The target was a DUF2726 domain-containing protein from Halobacteria.

Target sequence: MAEFRRAGNERVNVFEVDETYLFKHYFEGEDVFDRLKQYYNNQHYRFEVPPDDFEDIRSFLADYGYGLVVVDAIDEFVVVVEKYTTHPENIFKQSVIQRSVDGYNCFLLTDQTAVEQATREHATRLTETDLSHPF

Starting nanobody, numbered sequentially along the chain: QVQLVESGGGLVQPGGSLRLSCVASGFTFSSYSMNWFRQAPGKEREFVAGVSSSGGGTYYADSVKGRFTVSRDDAKNTVYLQMNSLKPEDTGVYYCKRLPLKGIGGLWGQGTQVTVSS

Here is the predicted structure of the unmutated complex.
Amino acid sequence: MAEFRRAGNERVNVFEVDETYLFKHYFEGEDVFDRLKQYYNNQHYRFEVPPDDFEDIRSFLADYGYGLVVVDAIDEFVVVVEKYTTHPENIFKQSVIQRSVDGYNCFLLTDQTAVEQATREHATRLTETDLSHPF
Amino acid sequence: QVQLVESGGGLVQPGGSLRLSCVASGFTFSSYSMNWFRQAPGKEREFVAGVSSSGGGTYYADSVKGRFTVSRDDAKNTVYLQMNSLKPEDTGVYYCKRLPLKGIGGLWGQGTQVTVSS
């Protein structure tokens, strides 16, 4: 509840991975797409913004009601699923980035609603394990 | 002297309508996208609606879609916000903003008060 209020009209969680700001969100409007399209990775279906550009992008999106919020505790957004098992529905679509580690797949999810949905479908929260995330 | 002047605010009952105007001067109005924001006491300023430069699209916050209509008249250097089906939660100071062409910033008007009260 407080997260939606703090993110202005619409909150977008942002994750810093490998010195790049990553986020996944559906943005409306030609002006918004025209500004953002250079940062979109079509192979991974996410936006990738280098640090030098981030504050300009954050300011631009705020003018259209999108509040970019850099997440400090990214482990709270990670779920794990054992390899070669049935995965939660939509987990790939709801993940910003995923990486394989040993016998499991780690998914960094876009928001806590996605985390809750994945856990109801038998994914395990990283914070409930002794594992470290690979991001 | 570059400025934006909002007008049209006032006191209205729930379900009522108001039309806000923002008159621009001192710059080439048609070159800029123009947005409306609002701020209730004790809250952050939030996006309401926007209209792109020269025949571009319109943009709306989810909370106002279907009730508010933004438009512009480049001949009069004016952007409008038609507000219908007003609710108490629409109460606040409404600002127009000229969006920057590049980088961070922009130009803000001084605001006009809208109060929706039974």

All structures and changes in binding were computed predictions, and none was confirmed by measurement.

Binding of the nanobody, given Y59→R + K97→N, was predicted to drop sharply. In the starting design, Y59 in CDR2 had rested against the target's G29, D31 and Y64 and hydrogen-bonded to both the backbone and side chain of D31. K97 in CDR3 had formed a salt bridge with target D63. The variant could not be placed reliably, so its contacts were unknown, but losing either the aromatic ring or the charge pair could have been costly. The starting design remained the incumbent.

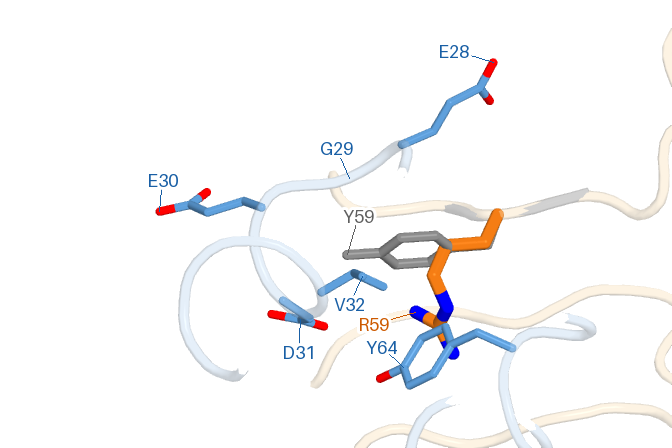
Y59→R overlaid on the earlier pose, with the old side chain gray, the new one orange and target residues, including G29, D31 and Y64, blue. Dashes in these pictures mark polar contacts in a single prediction; some don't hold up in repeat predictions, and the text doesn't count them.

Relative to the incumbent, N35→Q + S52→D + Y59→K made the modelled interaction much weaker. N35 in CDR1 had hydrogen-bonded to the backbone of target D63, and S52 in CDR2 to target D31. No dependable pose emerged. Besides removing the tyrosine, the variant put an acid where it would probably repel D31.

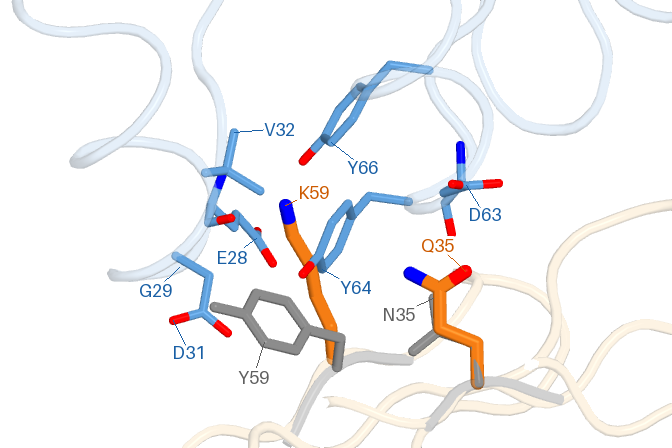
Y59→K + N35→Q overlaid on the earlier pose, near target D31, D63 and Y64.

With Y59→N + L99→I included, the binder was expected to underperform the incumbent, though by less than the preceding variants. L99 in CDR3 had lain against target D63 and Y64, both in a helix. The new contacts were uncertain. Asparagine may have been too small to replace the ring, and isoleucine's earlier branching may have fitted the helix less well.

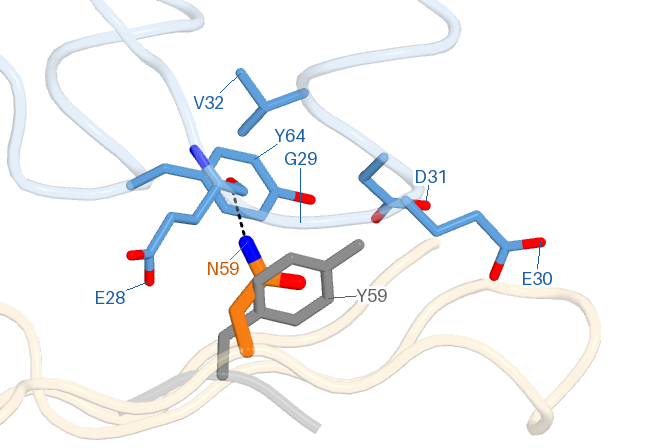
Y59→N beside target G29, D31 and Y64.

Predicted binding with N35→R + Y59→I fell steeply, and the model settled on no clear arrangement. Arginine might seem suited to the acidic target D63, but N35 had bonded to that residue's backbone, where a long side chain may have lacked room. Isoleucine kept position 59 hydrophobic but had no polar group to offer target D31.

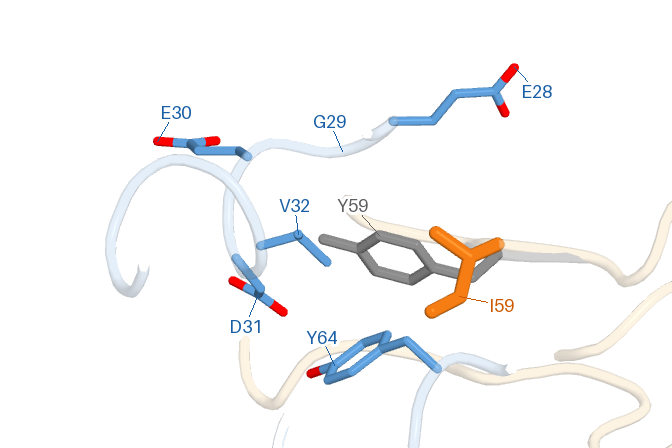
Y59→I overlaid on the earlier pose, near target G29, D31 and Y64.

Compared with the incumbent, S33→N + I104→E made the computed interaction stronger. S33 in CDR1 had only grazed target Y64, whereas the longer N33 hydrogen-bonded to it. I104 in CDR3 had leaned on target E55, D56 and S59, while E104 kept no lasting contact. The gain may have come from the new bond, from taking a hydrophobic group off an acidic patch, or both. The two mutations were carried forward in the new incumbent.

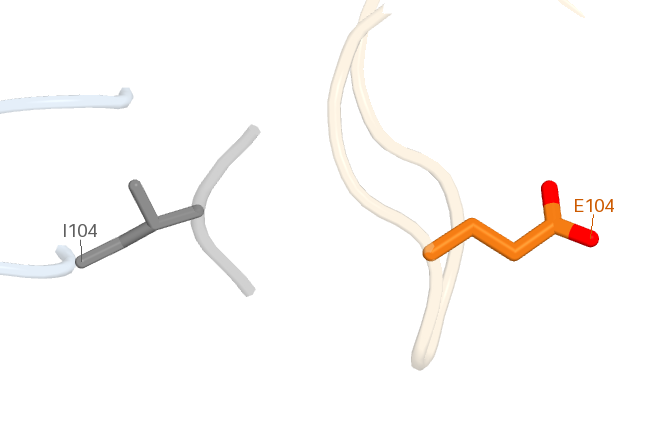
I104→E with the old binder overlaid on the new pose and no target residue near enough to draw.

Carrying N35→D + S52→K + Y59→N, the binder was predicted to fall far behind the incumbent. The replaced side chains had supplied hydrogen bonds to target D63 and D31, and no trustworthy pose showed what took their place. Lysine could in principle have paired with D31, but any benefit was apparently outweighed, perhaps by the acid near D63 or the missing ring.

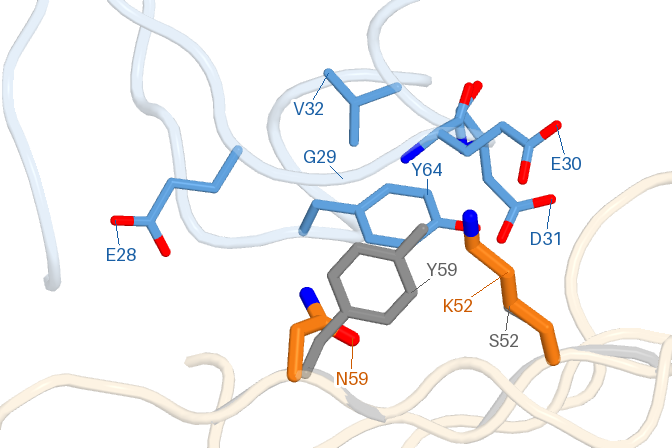
Y59→N + S52→K overlaid on the earlier pose, near target E30, D31 and Y64.

Modelled binding, given N33→D + Y59→F + L99→Q, dropped heavily. All three original residues had touched target Y64, and the variant's own contacts could not be established. Phenylalanine kept the ring without its hydroxyl, aspartate added charge near an acidic surface, and glutamine made a packing residue polar. Any of these could have contributed.

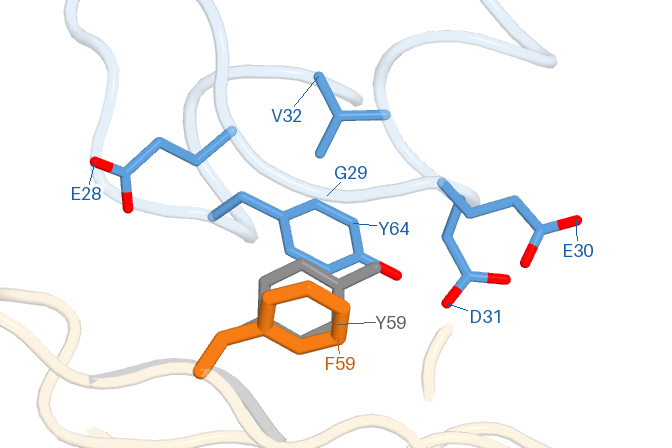
Y59→F overlaid on the earlier pose, near target G29, D31 and Y64.

Against the incumbent, N35→V + Y59→R made the predicted interaction far weaker, with no well-defined pose. A valine side chain could not reproduce the hydrogen bond from N35 to the backbone of target D63. Arginine again replaced the tyrosine that had lain against target D31, and the result suggested that a complementary charge was not enough to make up for the lost contacts.

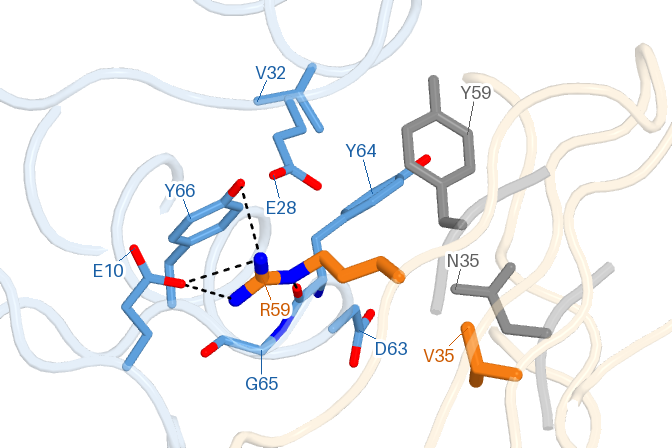
Y59→R + N35→V with target E28, V32, D63 and Y64.

With Y59→H + P100→T in place, the binder was expected to trail the incumbent badly. P100 in CDR3 had only brushed target D63, but its rigidity may have shaped the loop. Histidine, although aromatic and polar, was shorter than tyrosine and may not have reached target D31. The complex was too uncertain to distinguish these explanations.

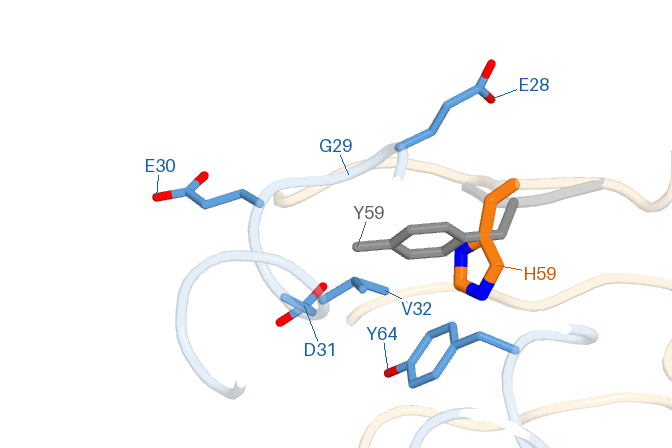
Y59→H overlaid on the earlier pose, near target G29, D31 and Y64.

Computed binding with N35→H + G103→H + G106→E rose. H35 kept the hydrogen bond to the backbone of target D63 and added packing against target Y64. In CDR3, neither glycine had made a steady contact. H103 made none either, but E106 formed a salt bridge with target R6.

The framework also gained contacts with the target's N-terminal loop: binder F37 met R6, binder E44 met R5, and binder R45 made a backbone-to-backbone hydrogen bond with A7. The added ring and charge pair plausibly supported this broader interface, though no mutation was tested alone. All three passed into the new incumbent.

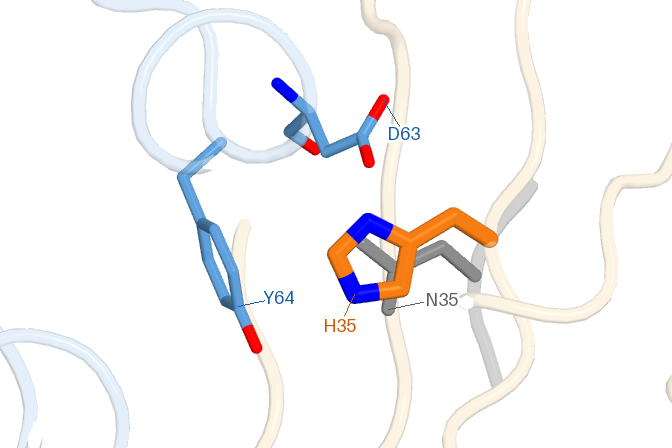
N35→H beside target D63 and Y64.

Relative to that incumbent, S52→T + Y59→D greatly weakened the modelled interaction and left the binder's position unresolved. Both original residues had hydrogen-bonded to target D31. Threonine retained a hydroxyl but added bulk, while aspartate gave up the ring and probably brought like charges together.

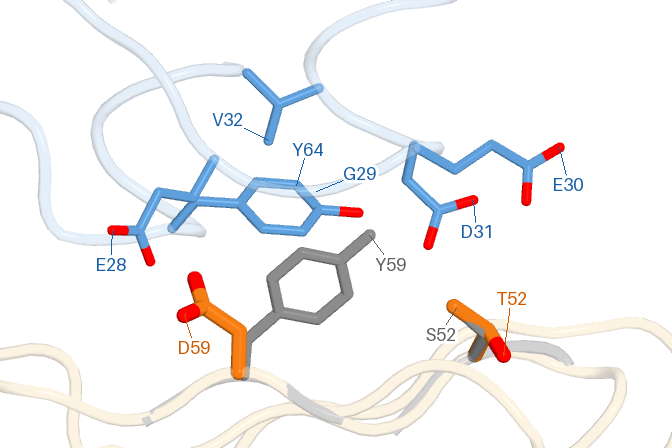
Y59→D + S52→T overlaid on the earlier pose, near target E28, D31 and Y64.

When it carried S52→D + E106→R, the binder was predicted to underperform the incumbent by a wide margin, even with Y59 intact. There was no reliable structure, but each mutation threatened to turn an attraction into a repulsion: D52 at the former hydrogen bond with target D31, and R106 at the former salt bridge with target R6.

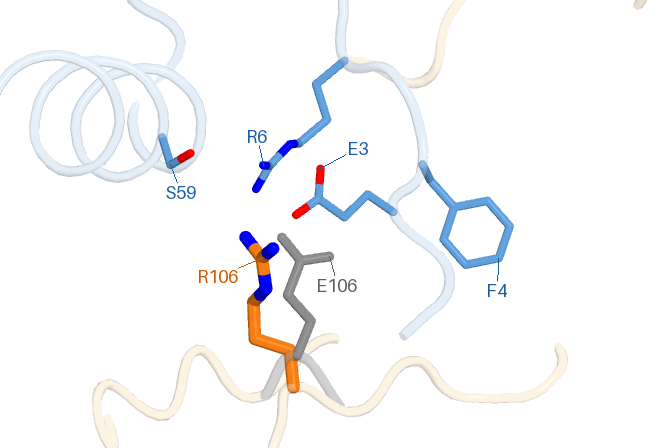
E106→R overlaid on the earlier pose, near target E3, F4, R6 and S59.

Binding, given H35→N + S52→Y + Y59→F, was computed to fall sharply, and no credible pose was found. Returning to N35 presumably gave up the histidine's packing against target Y64. Near target D31, a small serine became a bulky tyrosine and position 59 lost its hydroxyl, which may have disrupted the hydrogen bonds from both positions.

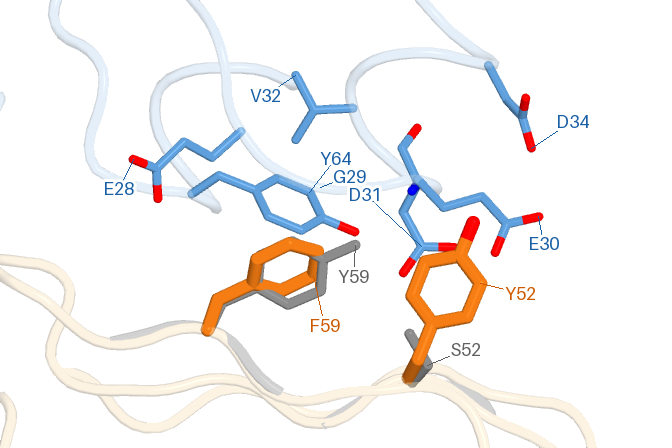
Y59→F + S52→Y overlaid on the earlier pose, near target D31, D34 and Y64.

Compared with the incumbent, P100→I + G105→V made the predicted interaction much weaker. Contacts did not explain this: P100 had scarcely reached target D63, G105 had had no steady partner, and the variant could not be positioned with confidence. Replacing proline and glycine with branched residues may have changed the shape of CDR3.

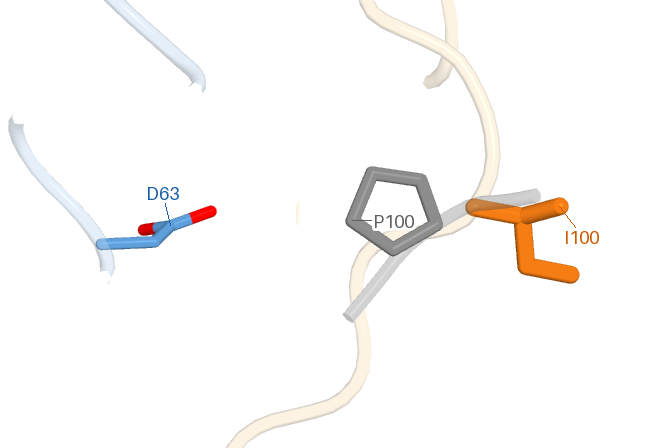
P100→I overlaid on the earlier pose, near target D63.

With H35→N + P100→G + E106→Q included, the binder was expected to lag far behind the incumbent. Its binding geometry was uncertain. The mutations removed the ring that had met target Y64, neutralized the partner of target R6 and probably loosened CDR3, and their effects could not be separated.

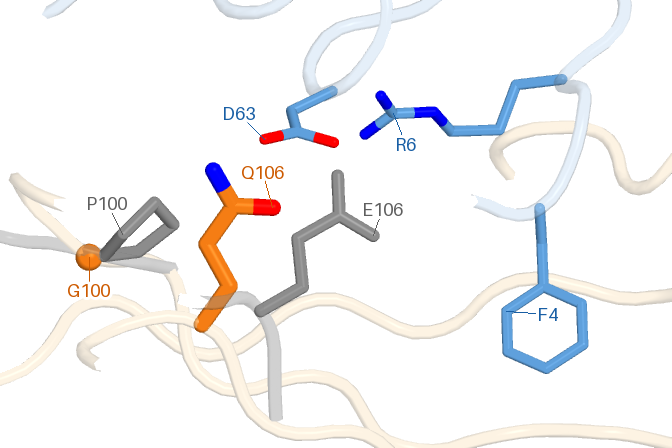
E106→Q + P100→G overlaid on the earlier pose, near target F4, R6 and D63.

The best design overall carried S33→N + N35→H + G103→H + I104→E + G106→E. It was predicted to bind far better than the starting nanobody, with moderate confidence in the modelled interface.

Final sequence: QVQLVESGGGLVQPGGSLRLSCVASGFTFSSYNMHWFRQAPGKEREFVAGVSSSGGGTYYADSVKGRFTVSRDDAKNTVYLQMNSLKPEDTGVYYCKRLPLKHEGELWGQGTQVTVSS

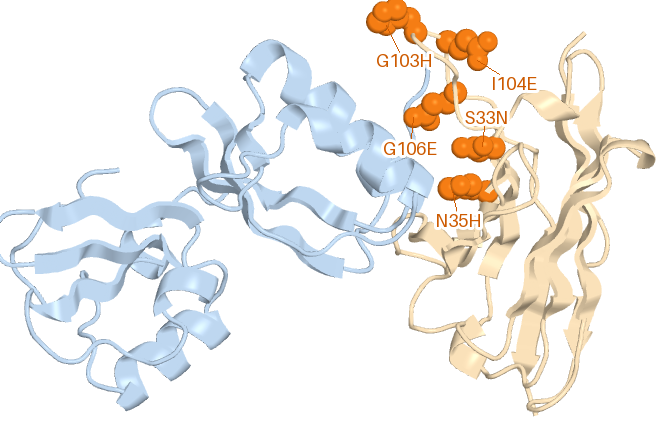
The final complex, with the target pale blue, the binder pale orange and side chains that differ from the start as orange spheres.

The predictions favored a binder that engaged three parts of the target. At target D31, they favored a small hydrogen-bonding serine at binder position 52 and a tyrosine at 59, offering both ring and hydroxyl, with binder K65 pairing with the nearby target E28. Every variant that replaced Y59 lost predicted binding, although each also carried another mutation.

At target D63 and Y64, the favored binder residues were a hydrogen-bonding N33, a polar ring at H35, a positive K97 and a hydrophobic L99, backed by framework F37 and F47. Along the target's N-terminal loop, the predictions favored an acid at binder position 106 opposite target R6, with framework F37, E44 through F47 and W108 supplying packing and hydrogen bonds. Binder H103 and E104 made no steady contact, so their value remained unclear.

The predictions disfavored combinations that placed acids at binder positions 33, 35, 52 or 59, enlarged S52, removed the charge of K97 or E106, or replaced P100 or G105, which may have held CDR3 in shape. Since mutations always came in groups, each of these preferences at a single position remained an inference.